# Designing a minibinder for a Pseudomonadota surface antigen domain-containing protein

A tryptophan on a β-strand is the most distinctive residue of this site, which it shares with two arginines and a nearby helix bearing a glutamate. The target is a surface antigen domain-containing protein from Pseudomonadota, possibly just one domain of it, and the binder is a helical protein of 72 residues. All structures and binding effects here come from computation, not measurement.

Target sequence: MAIAIGGLFGAIAGNQIGQQLDEADRAMAGHSLQQSLETSPVGTASGWTNPDSGNSGQTVPTRTFATSNGTPCREFTTTVNVGGQSQEAYGTACRQADGSWKITN

Starting binder: ETAFERMVKNASSEKMRKTAKRLIALAKKKGLDMEKLESELAKIYKSSIASYPKAGGLAIDYLEVLIEQQLQ

Structure prediction before any mutation:
Amino acid sequence: MAIAIGGLFGAIAGNQIGQQLDEADRAMAGHSLQQSLETSPVGTASGWTNPDSGNSGQTVPTRTFATSNGTPCREFTTTVNVGGQSQEAYGTACRQADGSWKITN
Amino acid sequence: ETAFERMVKNASSEKMRKTAKRLIALAKKKGLDMEKLESELAKIYKSSIASYPKAGGLAIDYLEVLIEQQLQ
Repeated sequence: MAIAIGGLFGAIAGNQIGQQLDEADRAMAGHSLQQSLETSPVGTASGWTNPDSGNSGQTVPTRTFATSNGTPCREFTTTVNVGGQSQEAYGTACRQADGSWKITN
Repeated sequence: ETAFERMVKNASSEKMRKTAKRLIALAKKKGLDMEKLESELAKIYKSSIASYPKAGGLAIDYLEVLIEQQLQ
């Protein structure tokens, strides 16, 4: 699955805390983000846990809106827990025709 | 099956199901363009990722947005 989850996880992965995420963590986080945006109501957290690394995260959609063409978009927060520390990030994503979510920050 | 029926069926909790039904009833009561609402809502189901059949949070929130746009 090709997921357009660009700048948000790039920004998290680029800081000192985010650099502790391994490839499996990032894959789980990406799938969890896509699932959260597609399925969770605003205000409901859903997340991921990697038992091999001990890392985890969650996403909460915070607002839903539509573009002028009717494209669904959602604002969200994502929290990543790594090395006993948490990092929070904010993002916006819009739903593409194939059902995937592209981060548009 | 209409997108409204699918949204209600796919609601993952009774609270979500009640919300879905309330929004549909509100749209009918306000005399909104139900055919257009259904058409826009149906786009979510056109290419939905199949692994999430019980989740309707996006659909419900999106219908609320569409209703607000028509009431505007």

Helix 4 of the starting binder lies across the target's W101, R74 and T64. Helix 3 reaches the target's R95, and the loop between these helices runs past the target's Q35, E38 and T39. Each candidate mutates the reference, the best binder so far, and is compared with it.

## 1. I49M and G57S

Together, I49M and G57S are predicted to weaken binding greatly. In the reference, loop residue I49 only grazes the target's G99, while G57 in helix 4 makes a backbone-to-backbone hydrogen bond with the target's T39. The candidate has no reliable bound structure. A serine side chain may crowd the close approach that glycine allows, though the methionine could also contribute.

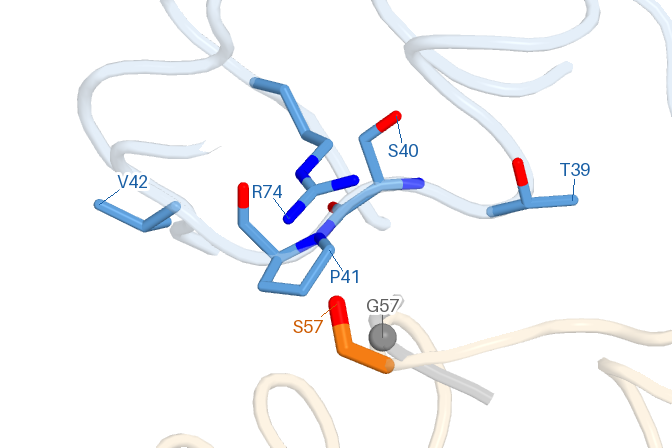
G57S near the target's T39, S40 and P41, with the old side chain in gray, the new one in orange and target residues in blue. Dashes in these pictures mark polar contacts in a single prediction; the discussion ignores those that don't recur across predictions.

## 2. I44L and G56S

The candidate with I44L and G56S ranks higher. Position 44 in helix 3 keeps its backbone hydrogen bond to the target's R95, and leucine now also lies against that arginine, whose long aliphatic stem suits a nonpolar partner. In the loop, S56 brushes the target's T39 just as glycine did, while the binder's Y52 loses its contact with T39. The added packing is a plausible reason for the gain, but neither mutation is tested alone. Both enter the reference.

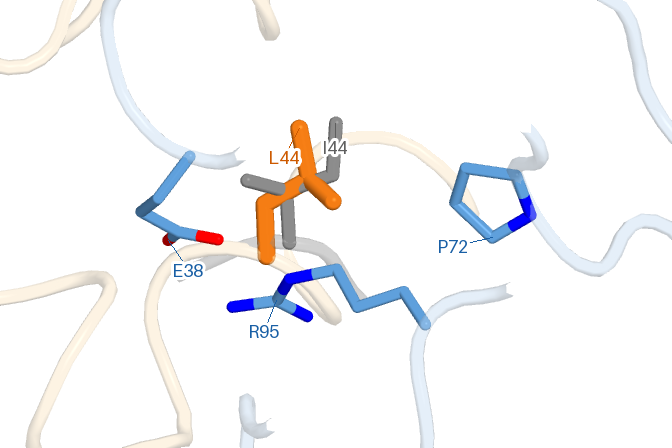
I44L with the target's E38, P72 and R95.

## 3. L44Y and I49Q

Computed binding goes down with L44Y and I49Q. Tyrosine keeps both the hydrogen bond and the packing that leucine has with the target's R95. The visible change is in the loop: I49 rests against the target's E38, G99 and S100, whereas glutamine instead hydrogen-bonds to the backbone of the target's D98. An exposed polar bond may be poor compensation for lost packing. Neither mutation is kept.

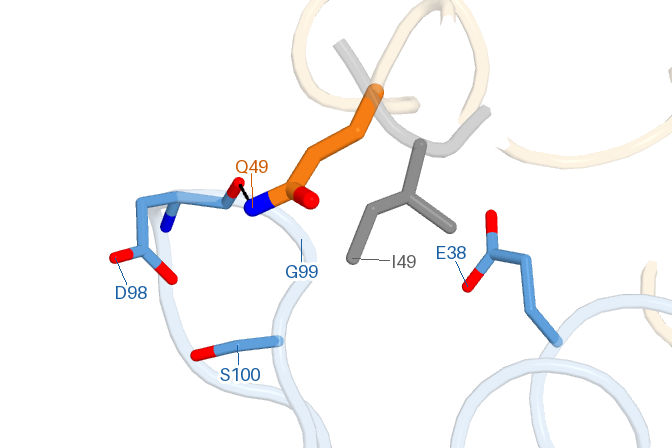
I49Q with the target's E38, D98, G99 and S100.

## 4. A50D and L58Y

A50D with L58Y is expected to give a much weaker binder. Loop residue A50 has no stable contact, but L58 in helix 4 sits against the target's E38, R74 and W101. The candidate cannot be placed on the target with confidence. Tyrosine may bury a hydroxyl without a partner, or aspartate may disturb the loop and be repelled by nearby acidic target residues.

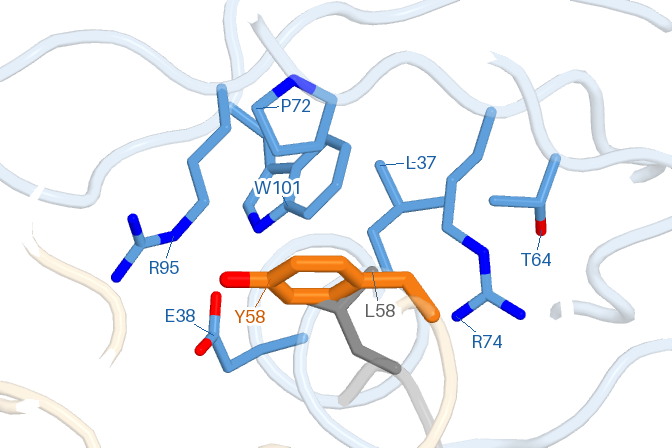
L58Y among the target's E38, R74, R95 and W101.

## 5. D61E and V65E

With D61E and V65E, both in helix 4, the design ranks far lower. D61 forms a salt bridge with the target's R74, hydrogen-bonds to the backbone of its V42 and touches its T64. V65 covers the target's T64, F65 and A66. No dependable binding mode remains. Glutamate at 61 keeps the charge but may overshoot its partners, while at 65 it puts a charge against a largely nonpolar patch.

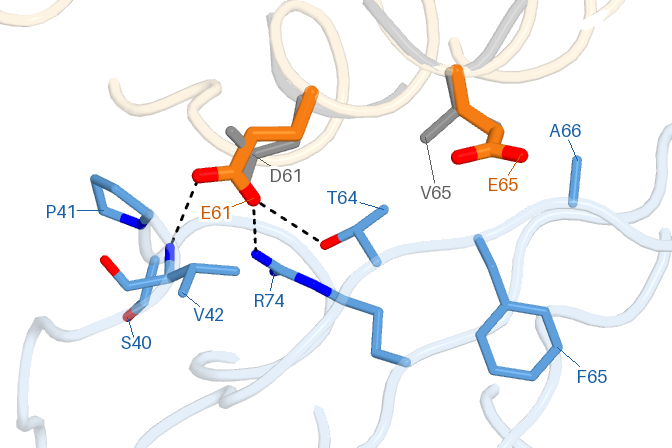
D61E and V65E facing the target's V42, T64, F65, A66 and R74.

## 6. A50R and V65I

The pair A50R and V65I sharply lowers computed binding. Arginine, like alanine, finds no lasting partner from the loop. Isoleucine still meets the target's T64 and F65 but leaves its A66. Elsewhere in helix 4, L58 loses contact with the target's R74, and D61 exchanges its hydrogen bond to the target's V42 backbone for one to T64. The larger side chain at 65 may nudge the helix out of place, although an effect of R50 cannot be excluded.

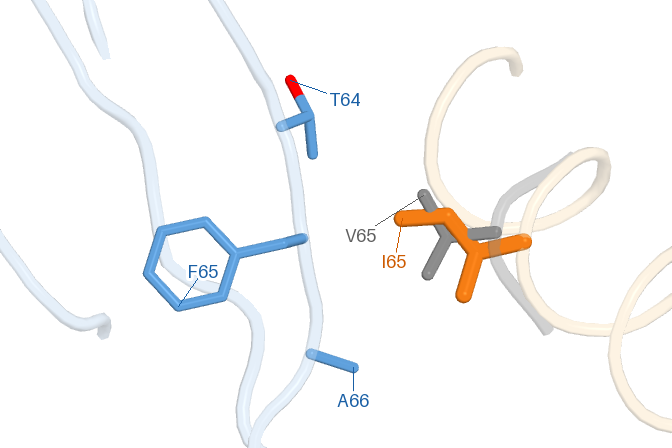
V65I against the target's T64, F65 and A66.

## 7. S56T and Y62D

S56T and Y62D yield a far weaker predicted binder. S56 makes only a glancing loop contact with the target's T39. Y62 in helix 4 does more, lying on the target's P72 and hydrogen-bonding to the backbone of its G70. The candidate's position on the target is unresolved. Aspartate has neither a ring to cover proline nor tyrosine's reach, which makes it the likelier cause.

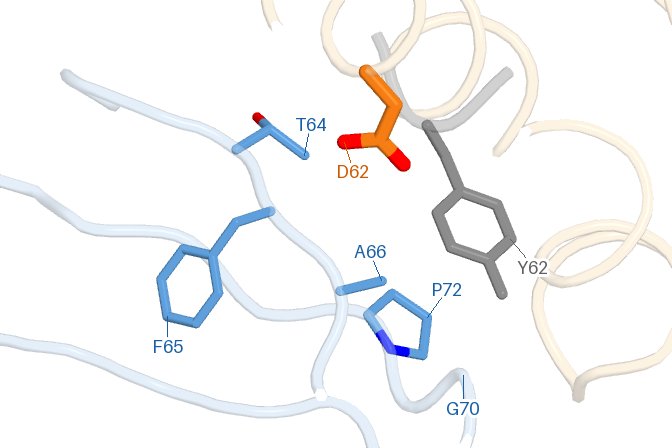
Y62D near the target's T64, G70 and P72.

## 8. L26E and L58F

L26E and L58F are predicted to strengthen binding. Position 26 in helix 2 makes no consistent target contact with either side chain. Phenylalanine at 58 keeps leucine's contacts with the target's E38, R74 and W101 and extends to its T64, P72 and R95, although the binder's V65 slips off the target's A66. A flat, nonpolar ring suits a pocket lined by tryptophan, proline and arginines, so fuller packing probably explains the gain. Both mutations are carried forward, with their separate effects untested.

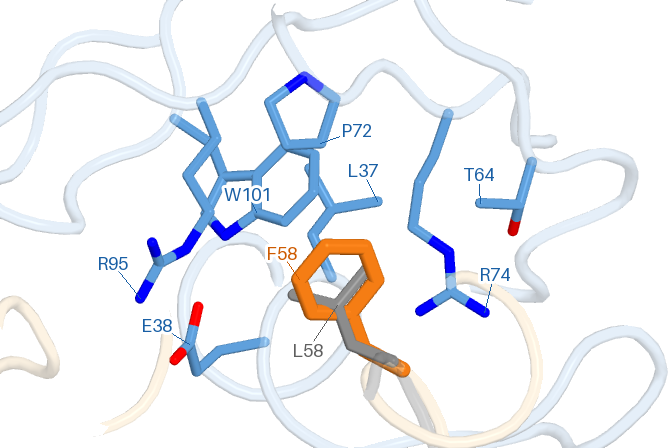
L58F among the target's E38, T64, P72, R74, R95 and W101.

## 9. Y52I

Y52I alone ranks lower than the reference. From the binder's loop, tyrosine spreads along the target's helix over H31, Q34, Q35 and E38. Isoleucine retains only Q34 and E38. This stretch of the target appears to favor a long, broad side chain over a compact, branched one, and tyrosine stays.

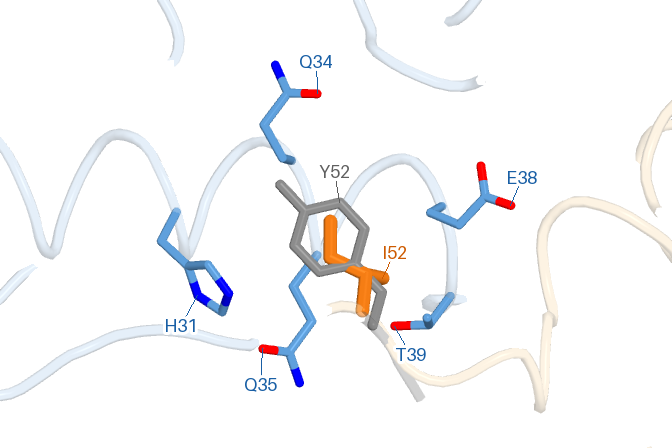
Y52I beside the target's H31, Q34, Q35 and E38.

## 10. F58Q

Computed binding falls steeply with F58Q. Phenylalanine fills the pocket formed by the target's W101, R74, R95 and their neighbors, whereas glutamine leaves the binder without a convincing placement. Because this is the only mutation, the loss belongs to position 58. A flexible, polar amide presumably cannot replace the ring's nonpolar surface and is costly to bury.

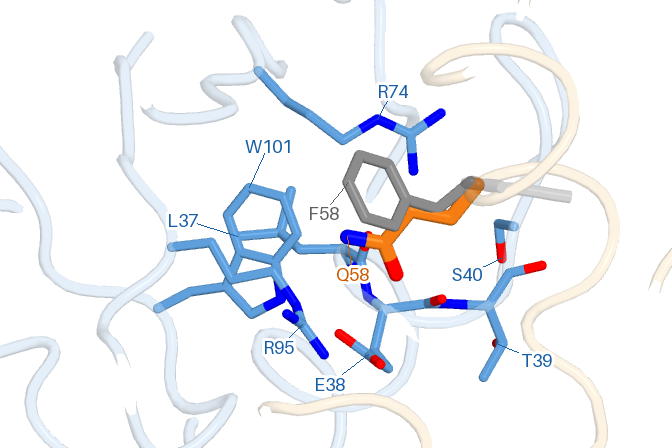
F58Q, laid onto the earlier design's pose, with the target's E38, R74, R95 and W101.

## 11. A55G and F58G

The A55G and F58G candidate is expected to bind much more weakly. Loop residue A55 only skims the target's E38 and T39, while F58 is surrounded by target side chains. Again no trustworthy complex emerges. Removing the ring would leave the target's W101 pocket empty, and the added glycines may also loosen the loop and helix 4.

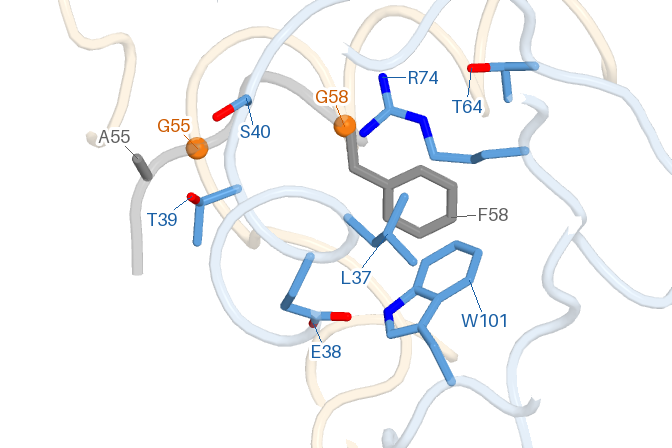
F58G and A55G, laid onto the earlier design's pose, with the target's E38, T39, R74 and W101.

## 12. L44Y and F58W

Combining L44Y with F58W ranks far lower. Tryptophan keeps most of phenylalanine's contacts and adds hydrogen bonds to the target's E38, one of them between backbones, but it no longer reaches the target's T64. The binder's G57 loses its backbone bond to the target's T39, and its D61 gains a hydrogen bond to T64. Y44 leaves the target's R95 for G70, T71 and P72. Since Y44 stays on R95 in candidate 3, the bulkier tryptophan may be what shifts the binder.

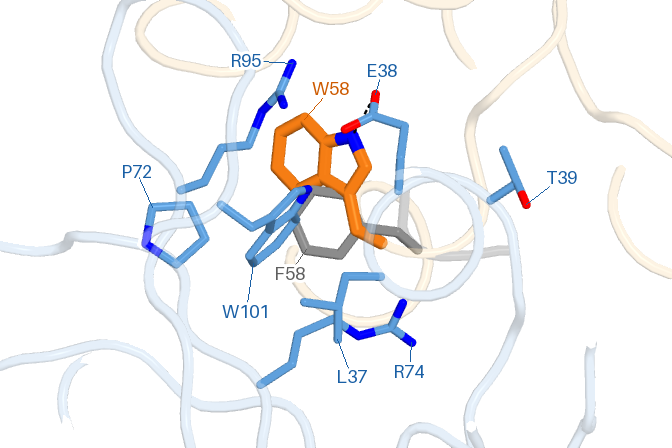
F58W among the target's E38, T39, R74, R95 and W101.

## 13. I49L

On its own, I49L is predicted to strengthen binding. Isoleucine touches the target's G99 and S100, and leucine only G99. The gains appear at the binder's Y52, which now hydrogen-bonds to the target's Q34 and to the backbone of G99, and also rests against G99. Moving the side chain's branch farther from the backbone seems to let the loop seat its tyrosine better. This candidate becomes the reference.

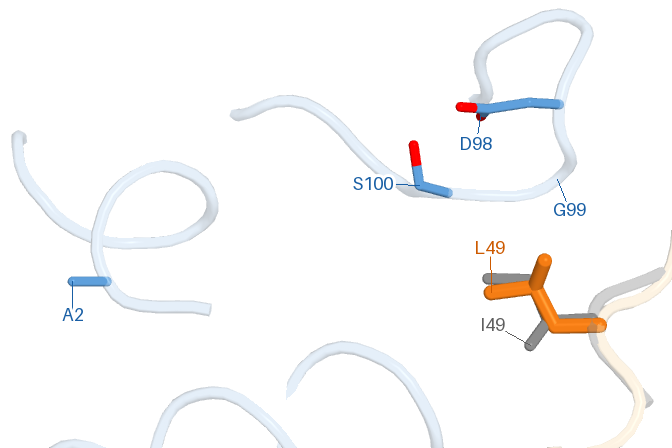
I49L beside the target's D98, G99 and S100.

## 14. S48L and A55I

S48L and A55I, both in the loop, send computed binding far down. Serine hydrogen-bonds to the target's E38, which leucine's side chain cannot do, and L48 merely grazes the target's E38 and R95. Isoleucine at 55 meets the target's T39 more fully than alanine does, yet the binder's Y52 loses its hydrogen bonds to the target's Q34 and G99 and its packing on G99. The added bulk probably reshapes a loop that relies on precise polar contacts.

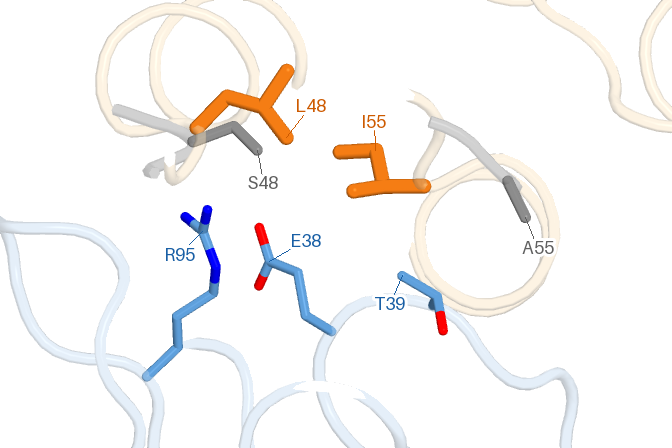
S48L and A55I with the target's E38, T39 and R95.

## 15. D61K and Y62F

A much weaker binder is expected from D61K and Y62F, and its bound arrangement is uncertain. Lysine puts a positive charge where D61 pairs with the target's R74 and accepts a hydrogen bond from its V42 backbone. Phenylalanine could still cover the target's T64 and P72, but it lacks the hydroxyl that Y62 offers to the target's G70 backbone. Charge repulsion is the stronger suspect, though both changes to helix 4 may matter.

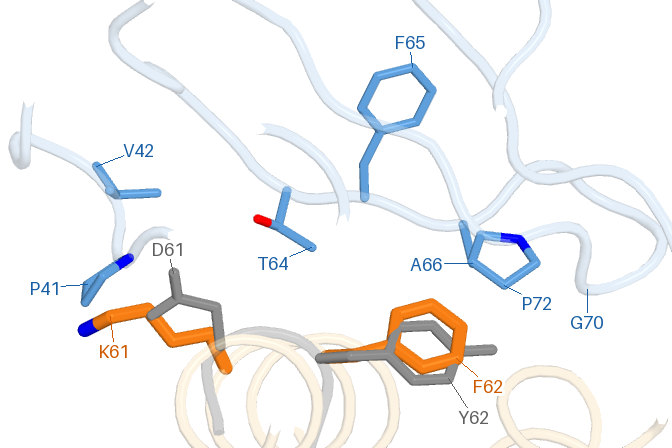
D61K and Y62F facing the target's V42, T64, G70 and P72.

## 16. S47D and L49Y

S47D with L49Y ranks far below the reference. S47 in helix 3 hydrogen-bonds to the target's R95. Aspartate forms no salt bridge there and instead lies against the target's D98, a like charge. Y49 touches the target's G99 and S100, but the binder's S48 loses its bond to the target's E38. The binder's Y52 also trades its bonds to the target's Q34 and G99 for one to the H31 backbone. Either repulsion or extra bulk could unseat the loop.

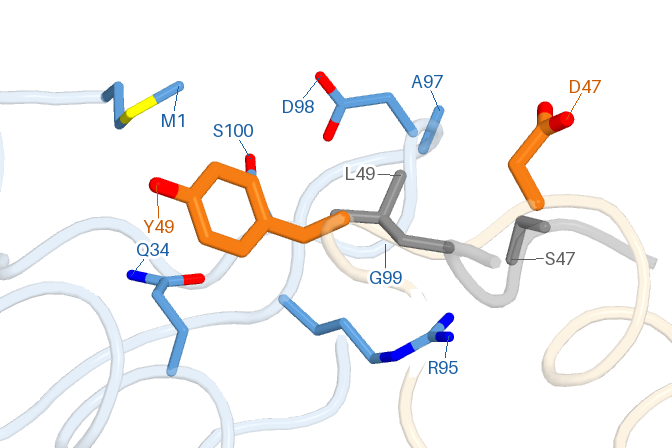
L49Y and S47D with the target's Q34, R95, D98, G99 and S100.

## The best design

Candidate 13 is the best overall, carrying L26E, I44L, I49L, G56S and L58F. It ranks far above the starting binder, and its interface is predicted with confidence.

Final binder: ETAFERMVKNASSEKMRKTAKRLIAEAKKKGLDMEKLESELAKLYKSSLASYPKASGFAIDYLEVLIEQQLQ

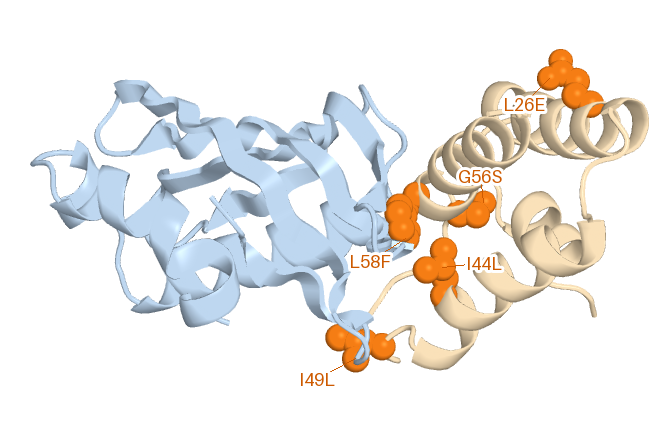
The final complex, with the target in pale blue, the binder in pale orange and side chains that differ from the start as orange spheres.

## What this target wants

The predictions favor phenylalanine at binder position 58, filling the pocket around the target's W101, R74 and R95. Leucine is tolerated there. Glutamine alone is enough to lose the modelled complex, and candidates with glycine, tyrosine or tryptophan rank far lower, though each carries a second mutation.

Along the rest of helix 4, the favored pattern is glycine at 57 against the target's T39 backbone, aspartate at 61 for its R74 and V42, tyrosine at 62 for its P72 and G70, and valine at 65 on its T64 and F65. Support for these choices comes from paired mutations, so their individual weights are uncertain.

In helix 3 and the loop, the predictions favor leucine at 44 and serine at 47 for the target's R95, and serine at 48 for its E38. Leucine at 49 appears to help tyrosine at 52 reach the target's Q34 and G99. The changes to avoid are those that crowd this loop, put an acid beside the target's D98 or a positive charge beside its R74, or add contacts at the expense of the existing hydrogen bonds.